Mutations in a Minibinder Against a DUF3828 Domain-Containing Protein

The target is a DUF3828 domain-containing protein from Enterobacterales.

Target sequence: MRCKFLLPVLFTLLSAPLPAQANAQMPEEFVRQFYAWYIAADNADQPAEMDNDIYRYVAKATVDRVRADLKRGGLPDGVSYFTKVQDYHPVGWKANTVIHPATSLNDGVTLVAESFGQQEKTDIVLFLKQEQGHWLIMKADDVLPWP

Starting binder sequence: SNSKTISRLEQLLEKLLDDVEEAEDEDELEEVAVTALLKAMAIASDVEDEDLKEIAEDFEEEFDDIKDSLSPEELAEMLIDFLEDYIEALKENQ

The two are predicted to dock like this:
């Protein structure tokens, strides 16, 4: 006995999460890794901005602008772009880092605020975007002008 | 003492008012408002009084809860009003 009814075959593609190695890193973790790298790479012989590993963390246009500023003698008041201070205490900053929860904007920018130090905190807001599944820093802004 | 925190928040509020006036579109205004919120919360984290610290934390939570329900103009006005009130509360606490 044969059924003469034609049944439509409906294929539904189930949405599955990407493999763990392809999952996006949390923006707060990315910022923590950037400053850990920055502090380790920065030294008297070469500023971290001149280490080519910076391209793993910072958008090319931003790196090029920061390097151009360094070639012209740096920023006004002698502050570094990613620390917003003339001199920082690497051990003190490494020991006293607070990364605040990320906030996403409608245009695809993600903001992360972080604080370094204890008595004289330095507060920075990073502007992040994702490219091809990984974070890049587009801009760093200070909370207020250097004291 | 709250005097350093008050001074920093007064400077932030002054810059926020200027930036809101100068913003040219909705995306710029949203960036201005949310950036100023993050800066305000970083500054407020220095406050030693636990009740005043909790007020700022509660405001940030409320702001985050309704951020997608308000226009950028309304978010900026909400933050401006909070900063004015919070600065006064800090002045009264010292």
């Amino acid at each position: 006995m044969r059924c003469k009814f034609l049944l439509p075959v409906l294929f539904t593609l189930l949405s599955a999460p990407l493999p763990a190695q392809a999952n996006a890193q949390m923006p707060e973790e990315f910022v923590r890794q950037f400053y850990a790298w920055y502090i380790a790479a920065d030294n008297a012989d070469q500023p971290a901005e001149m280490d080519n590993d910076i391209y793993r963390y910072v958008a090319k246009a931003t790196v090029d602008r920061v390097r151009a500023d360094l070639k012209r003698g740096g920023l006004p008041d002698g502050v570094s772009y990613f620390t917003k201070v003339q001199d920082y205490h690497p051990v003190g900053w490494k020991a006293n880092t607070v990364i605040h929860p990320a906030t996403s904007l409608n245009d695809g920018v993600t903001l992360v605020a972080e604080s370094f130090g204890q008595q004289e905190k330095t507060d920075i807001v990073l502007f992040l975007k994702q490219e091809q599944g990984h974070w890049l820093i587009m801009k760093a802004d200070d909370v207020l002008p250097w004291p | 003492s709250n005097s350093k925190t008050i001074s920093r928040l007064e400077q932030l509020l002054e810059k926020l008012l200027d930036d809101v006036e100068e913003a040219e579109d909705e995306d710029e205004l949203e960036e201005v408002a949310v950036t100023a919120l993050l800066k305000a919360m970083a500054i407020a984290s220095d406050v030693e009084d636990e009740d005043l610290k909790e007020i700022a934390e509660d405001f940030e939570e409320e702001f985050d809860d309704i951020k997608d329900s308000l226009s950028p103009e309304e978010l900026a006005e909400m933050l401006i009003d909070f900063l004015e009130d919070y600065i006064e509360a800090l002045k009264e606490n010292q």

All structures and binding effects described here are computed rather than measured, and may be mistaken.

1. E30K+T35L+L38D: predicted binding deteriorates sharply versus the starting binder, which remains the working design. All three positions lie in the binder's second helix. Originally, Glu30 hydrogen-bonds to the target's Asn106, Thr35 only grazes the surface, and Leu38 rests on the target's Leu111 and Val125. The variant has no reliable docked structure. Burying a charge against hydrophobic strand residues is a plausible cost, although Asp38 is not tested alone.

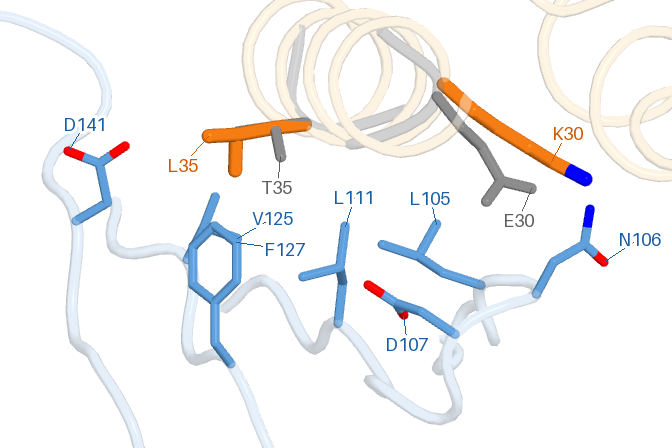
E30K and T35L overlaid on the earlier design's pose near target Leu105, Asn106 and Phe127, with old side chains gray, new ones orange and target residues blue. Only one of the repeated predictions is pictured each time, with dashes for its possible hydrogen bonds; a bond that most other predictions lack is treated as absent in the text.

2. Once T35S+L38F+K39E is introduced, the modelled interaction with the target is severely undermined. In the working design, the binder's Lys39, also in helix 2, forms a salt bridge with the target's Asp141, hydrogen-bonds to the Asp142 backbone and lies against Val125 and Val143. The variant cannot be placed with confidence. Glutamate may be repelled by Asp141, and phenylalanine may fit the leucine's site poorly.

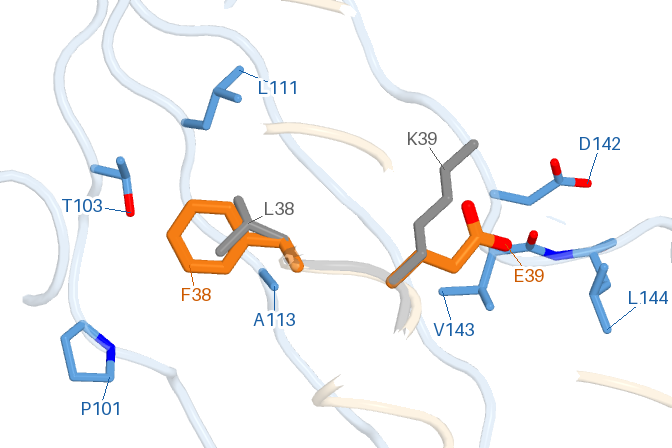
K39E and L38F overlaid on the earlier pose, near target Leu111, Asp142 and Val143.

3. The L12F+E30L variant is expected to bind the target more loosely. Position 12, in helix 1, is marginal with either side chain. The binder's Leu30 cannot make the hydrogen bonds that Glu30 made to the target's Asn106, and it also loses contact with Leu105. The binder shifts, and its Ser45 no longer bonds to the target's Lys121. This loop seems to suit a polar partner.

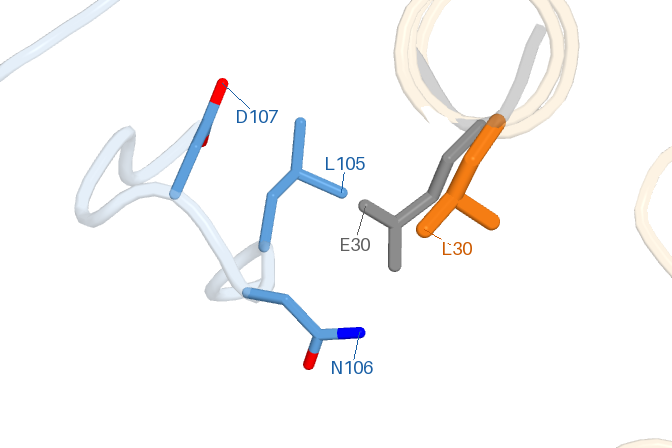
E30L beside target Leu105, Asn106 and Asp107.

4. For V34Y+A42G, predicted binding worsens greatly. In the working design's second helix, Val34 nestles among the target's Thr103, Leu105 and Leu111, while Ala42 touches Asp123. No dependable complex emerges for the variant. Tyrosine may be too large for the space valine fills, and glycine generally destabilizes helices, but their effects are not separated.

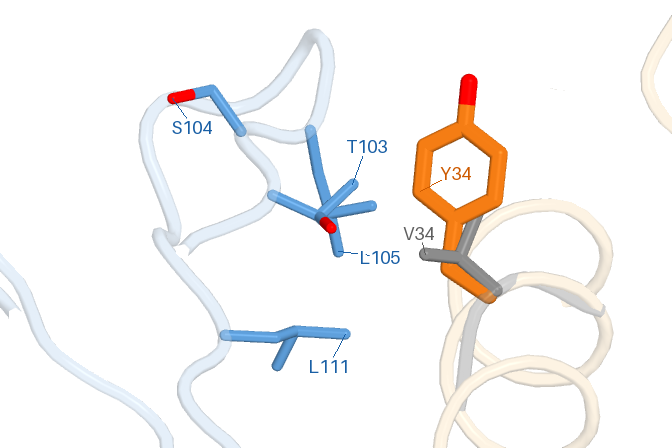
V34Y overlaid on the earlier pose, among target Thr103, Leu105 and Leu111.

5. With E30F+K67T, the computed association seems to deteriorate substantially. The binder's Phe30 keeps contact with the target's Leu105 but gives up the hydrogen bonds to Asn106. In helix 3, Thr67 loses the bond that the longer lysine made to the target's Ser104 backbone. The binder's Val34 also leaves the target's Leu111. The aromatic ring apparently does not compensate for these losses.

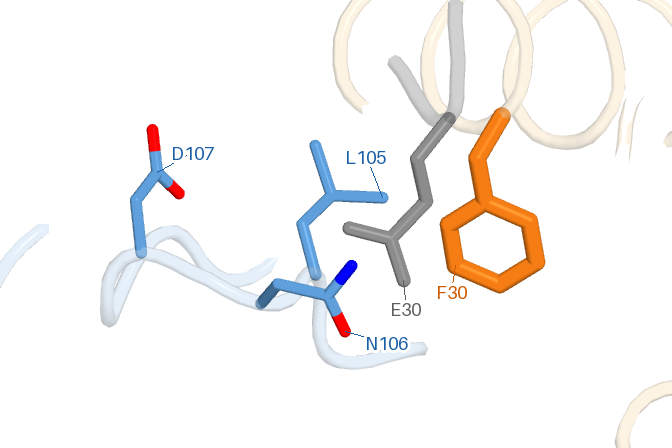
E30F beside target Leu105, Asn106 and Asp107.

6. According to the prediction, E30Q+K39E+D46N makes the binder much worse at holding the target. Its Gln30 preserves the hydrogen bonds to the target's Asn106. Glu39 still lies against the target's Val125 and Val143, but now brings a negative charge close to Asp141. Further along helix 2, Asn46 touches the target's Lys121 without the former salt bridge. Lost charge pairing is the likeliest explanation.

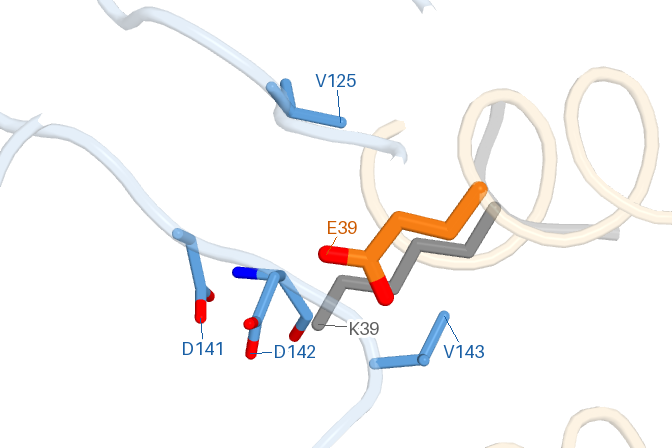
K39E with target Val125, Asp141, Asp142 and Val143.

7. R8E+K39E: predicted binding falls far below that of the working design. The original Arg8, in the binder's first helix, pairs with the target's Asp123 and leans on Leu144. Both mutations therefore put an acid where a basic side chain met a target aspartate. The variant finds no convincing placement, consistent with repulsion from this acidic region.

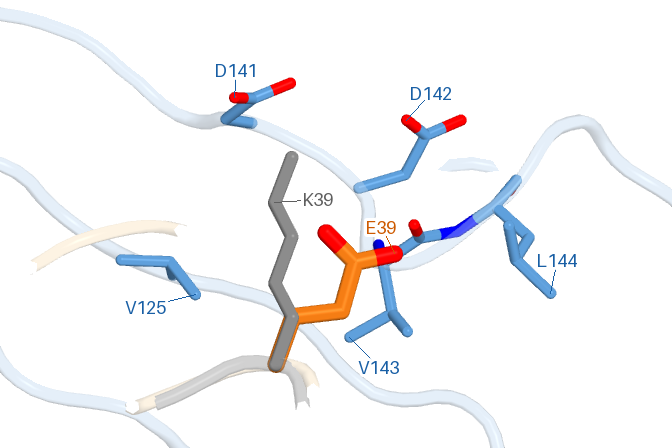
K39E overlaid on the earlier pose, near target Val125, Asp141 and Val143.

8. Once T35Y+K39E+K67T is made, the modelled interaction is greatly weakened, and its geometry is uncertain. The binder loses the lysines that bonded to the target's Asp141 and Ser104. Tyrosine also adds bulk where Thr35 skimmed the target's Leu111, Phe127 and Asp141. The recurring poor results with K39E suggest that the positive charge matters, though this mutation always has companions.

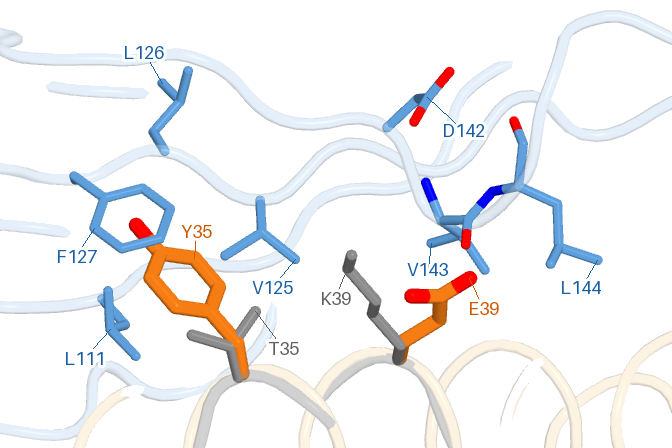
K39E and T35Y overlaid on the earlier pose, near target Phe127, Asp142 and Val143.

9. Carrying E30N+T35L+I43W, the binder is expected to hold the target far more loosely. Asparagine shortens the side chain that reached the target's Asn106, leucine enlarges position 35, and tryptophan replaces the helix 2 isoleucine that rested on the target's Val143. Crowding is possible, but without a trustworthy complex the cause stays open.

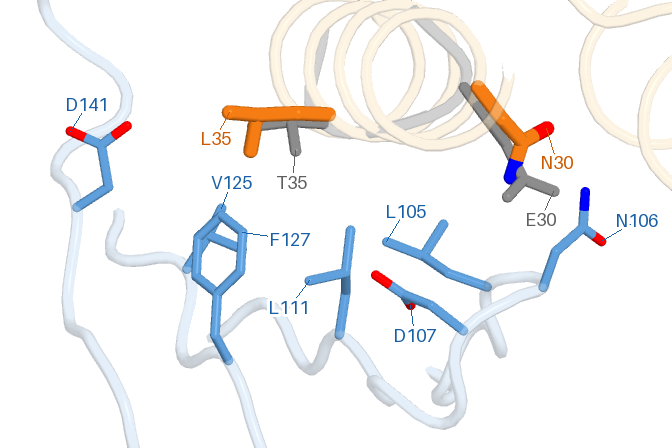
E30N and T35L near target Asn106, Leu111 and Phe127.

10. In the case of E31R+L38A, predicted binding worsens considerably. Glu31, in the binder's second helix, contacted the target's Leu105 and Phe127 and paired with Lys139, despite lying near Asp107. Arg31 pairs with Asp107 instead, keeping Leu105 but losing Phe127 and Lys139. The binder's Ala38 falls short of the target's Leu111 and Val125. The new salt bridge apparently cannot offset the lost pairing and hydrophobic contact.

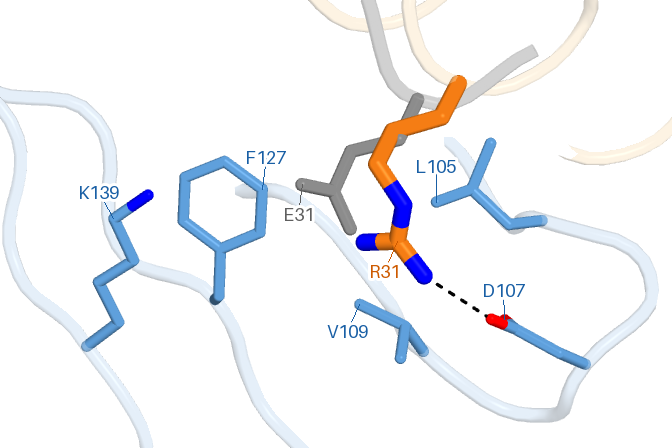
E31R with target Leu105, Asp107, Phe127 and Lys139.

11. With E31Y+L38F+S45E, the computed association appears much poorer, and no binding mode is well supported. Tyrosine removes the charge that paired with the target's Lys139, while phenylalanine enlarges the side chain facing Leu111 and Val125. Glutamate replaces the binder's Ser45, a helix 2 residue that hydrogen-bonded to the target's Lys121. Any of these could contribute.

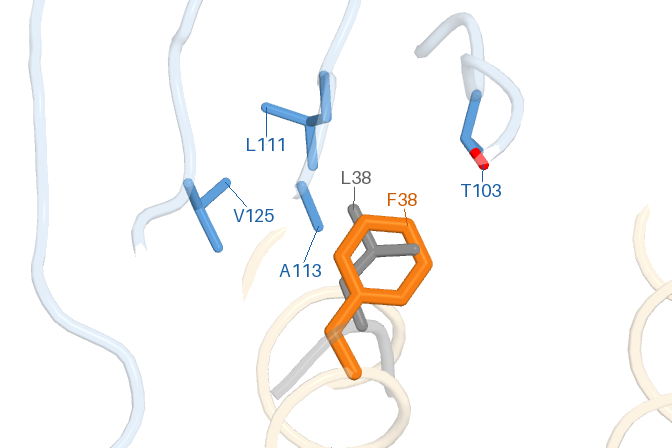
L38F near target Thr103, Leu111, Ala113 and Val125.

12. According to the prediction, D65S+N93A makes the binder better at holding the target, and this becomes the working design. Neither position, in helices 3 and 4 respectively, makes steady target contact before or after. Elsewhere, the binder's Asp27 and Thr35 gain contact with the target's Asp107 and Phe127, respectively, while its Lys39 leaves Val125. The contacts offer no clear explanation, so the effect may be indirect.

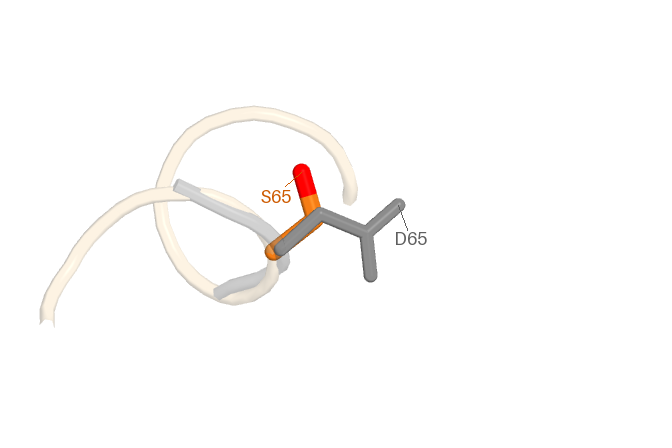
D65S, with no target residue close enough to be drawn.

13. D27Y+E31Q+D46W: predicted binding deteriorates markedly versus the new working design. In helix 2, Tyr27 loses the aspartate's contact with the target's Asp107. Gln31 retains the target's Leu105 and Phe127 but forms no salt bridge with Lys139. Trp46 touches the target's Lys121 and hydrogen-bonds to Asp123, yet also forfeits a salt bridge. The results suggest that the target's lysines prefer acidic partners.

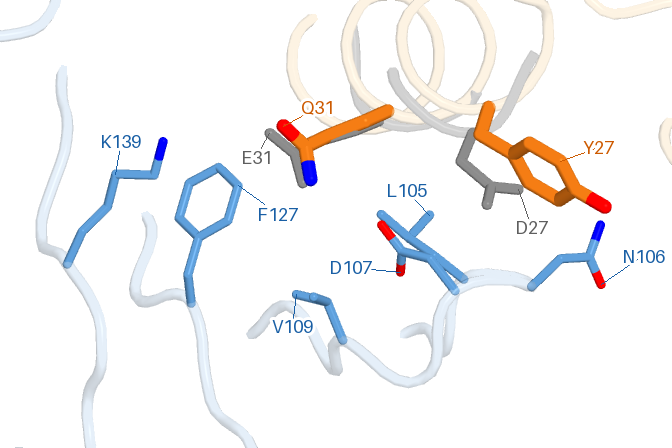
E31Q and D27Y near target Leu105, Asp107, Phe127 and Lys139.

14. Once R8S+A42G+D68A is made, the modelled interaction is roughly preserved, and the working design is kept. The binder's Ser8 loses arginine's salt bridge to the target's Asp123, and Gly42 only brushes that residue. Position 68, in helix 3, remains out of contact. The binder's Ile43 gains the target's Leu144, while its Lys67 releases Thr103 and Ser104. The Arg8 and Lys67 bonds thus seem dispensable here, and the tolerance of glycine points toward V34Y as the larger problem in design 4.

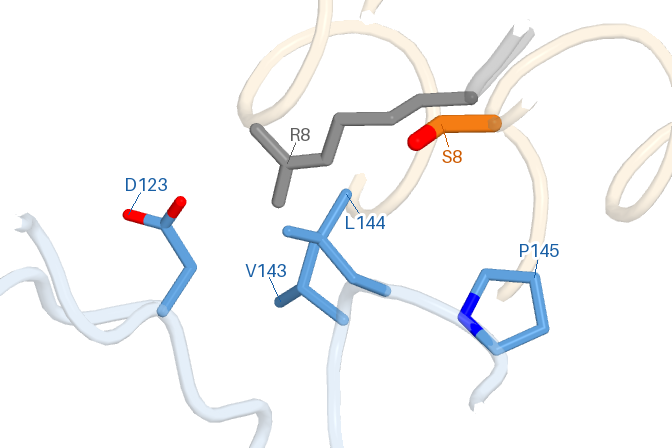
R8S with target Asp123, Val143, Leu144 and Pro145.

15. With K15V+E60F+D64N, the binder is expected to bind more tightly, and the variant becomes the working design. None of the original residues made steady target contact, nor does Val15 in helix 1. In helix 3, however, Phe60 now lies against the target's Pro101 and Thr103, and Asn64 hydrogen-bonds to Thr103. The binder's Leu38 also gains the target's Thr103 and Val112. A ring against proline and an amide beside threonine plausibly extend the interface, although no mutation can be credited individually.

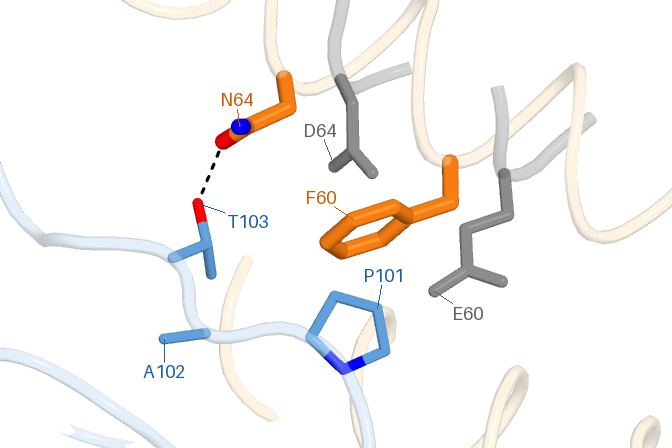
E60F and D64N beside target Pro101, Ala102 and Thr103.

16. For E31W+A42E, predicted binding worsens drastically, leaving no credible docked arrangement. Tryptophan removes the binder's salt bridge to the target's Lys139. Glutamate puts a longer, negative side chain where Ala42 touched the target's Asp123. Crowding and repulsion are both reasonable inferences.

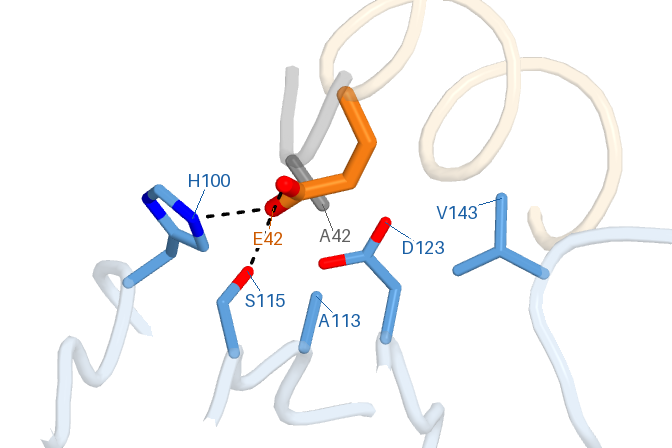
A42E near target His100, Ser115, Asp123 and Val143.

17. With R8Y+Q11K+L38F, the computed association seems to decline steeply. In the binder's first helix, Tyr8 keeps the target's Leu144 but loses the Asp123 salt bridge, and Lys11 gives up glutamine's faint contact with Pro145. Phe38 retains most of leucine's partners but not the target's Val112, and the binder's Phe60 separates from the target's Pro101. Since design 14 tolerates losing Arg8, a poor fit of Phe38 is a plausible cause.

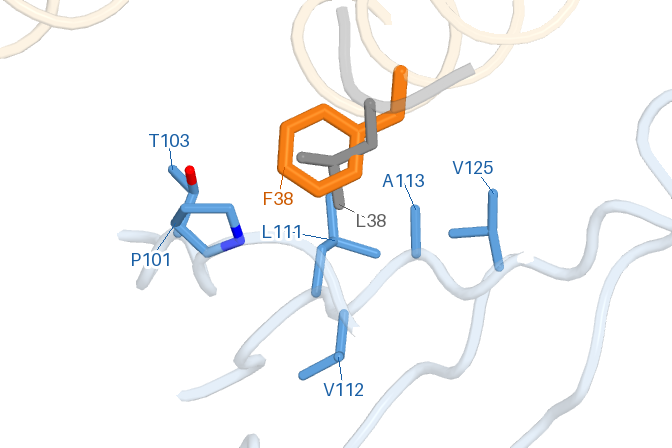
L38F among target Pro101, Thr103, Leu111, Val112 and Val125.

18. According to the prediction, Q11K+E30K+L38D makes the binder far worse at holding the target, and the complex cannot be modelled reliably. The binder's Gln11 was peripheral, but its Glu30 bonded to the target's Asn106 backbone, and its Leu38 sat among the target's Thr103, Leu111, Val112 and Val125. As in design 1, a charge probably suits this largely nonpolar patch poorly, though E30K may share responsibility.

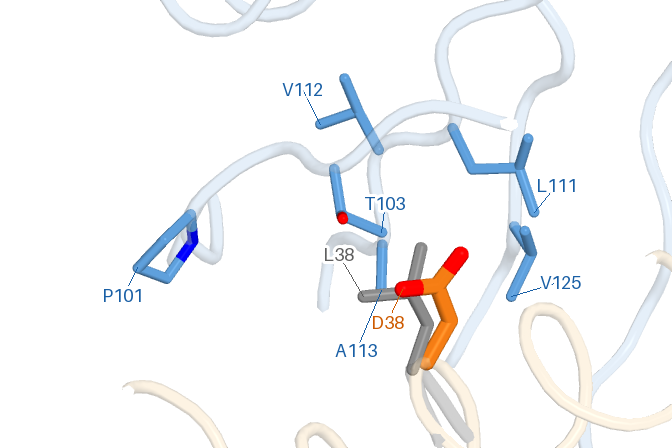
L38D overlaid on the earlier pose, among target Thr103, Leu111, Val112 and Val125.

The best binder overall is design 15, which carries K15V+E60F+D64N+D65S+N93A. It is predicted to bind far better than the starting binder, and its interface is modelled with confidence.

Final binder sequence: SNSKTISRLEQLLEVLLDDVEEAEDEDELEEVAVTALLKAMAIASDVEDEDLKEIAEDFFEEFNSIKDSLSPEELAEMLIDFLEDYIEALKEAQ

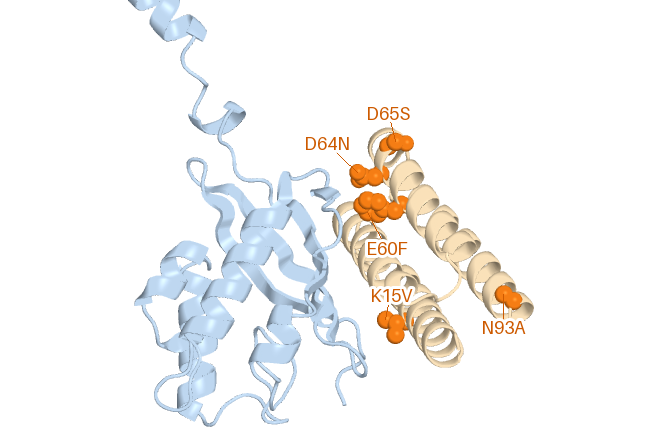
The whole final complex, with the target pale blue, the binder pale orange and side chains that differ from the start as orange spheres.

The predictions favor a binder whose second helix lays moderately sized aliphatic side chains across the target's strands. Leu38 is central, facing the target's Thr103, Leu111, Val112 and Val125; every design with a smaller, aromatic or acidic residue there fares much worse. The binder's Val34, Thr35 and Ile43 meet the target's Leu105, Phe127 and Val143, respectively, and position 42 appears to need a small residue.

Around this core, the predictions favor complementary charges: binder Lys39 against target Asp141, Glu31 against Lys139, and Asp46 against Lys121. Position 30 seems best served by a polar side chain long enough to hydrogen-bond to the target's Asn106. The binder's Arg8 pairs with the target's Asp123 but appears less essential. In helix 3, aromatic Phe60 and polar Asn64 together accompany a predicted gain at the target's Pro101 and Thr103.

The changes to avoid, on these predictions, are acids facing the target's Asp123 or Asp141, a charge at binder position 38, loss of the partners for the target's lysines, and bulky rings along the contact face of helix 2. Because the mutations are tested in combination, these preferences remain inferences.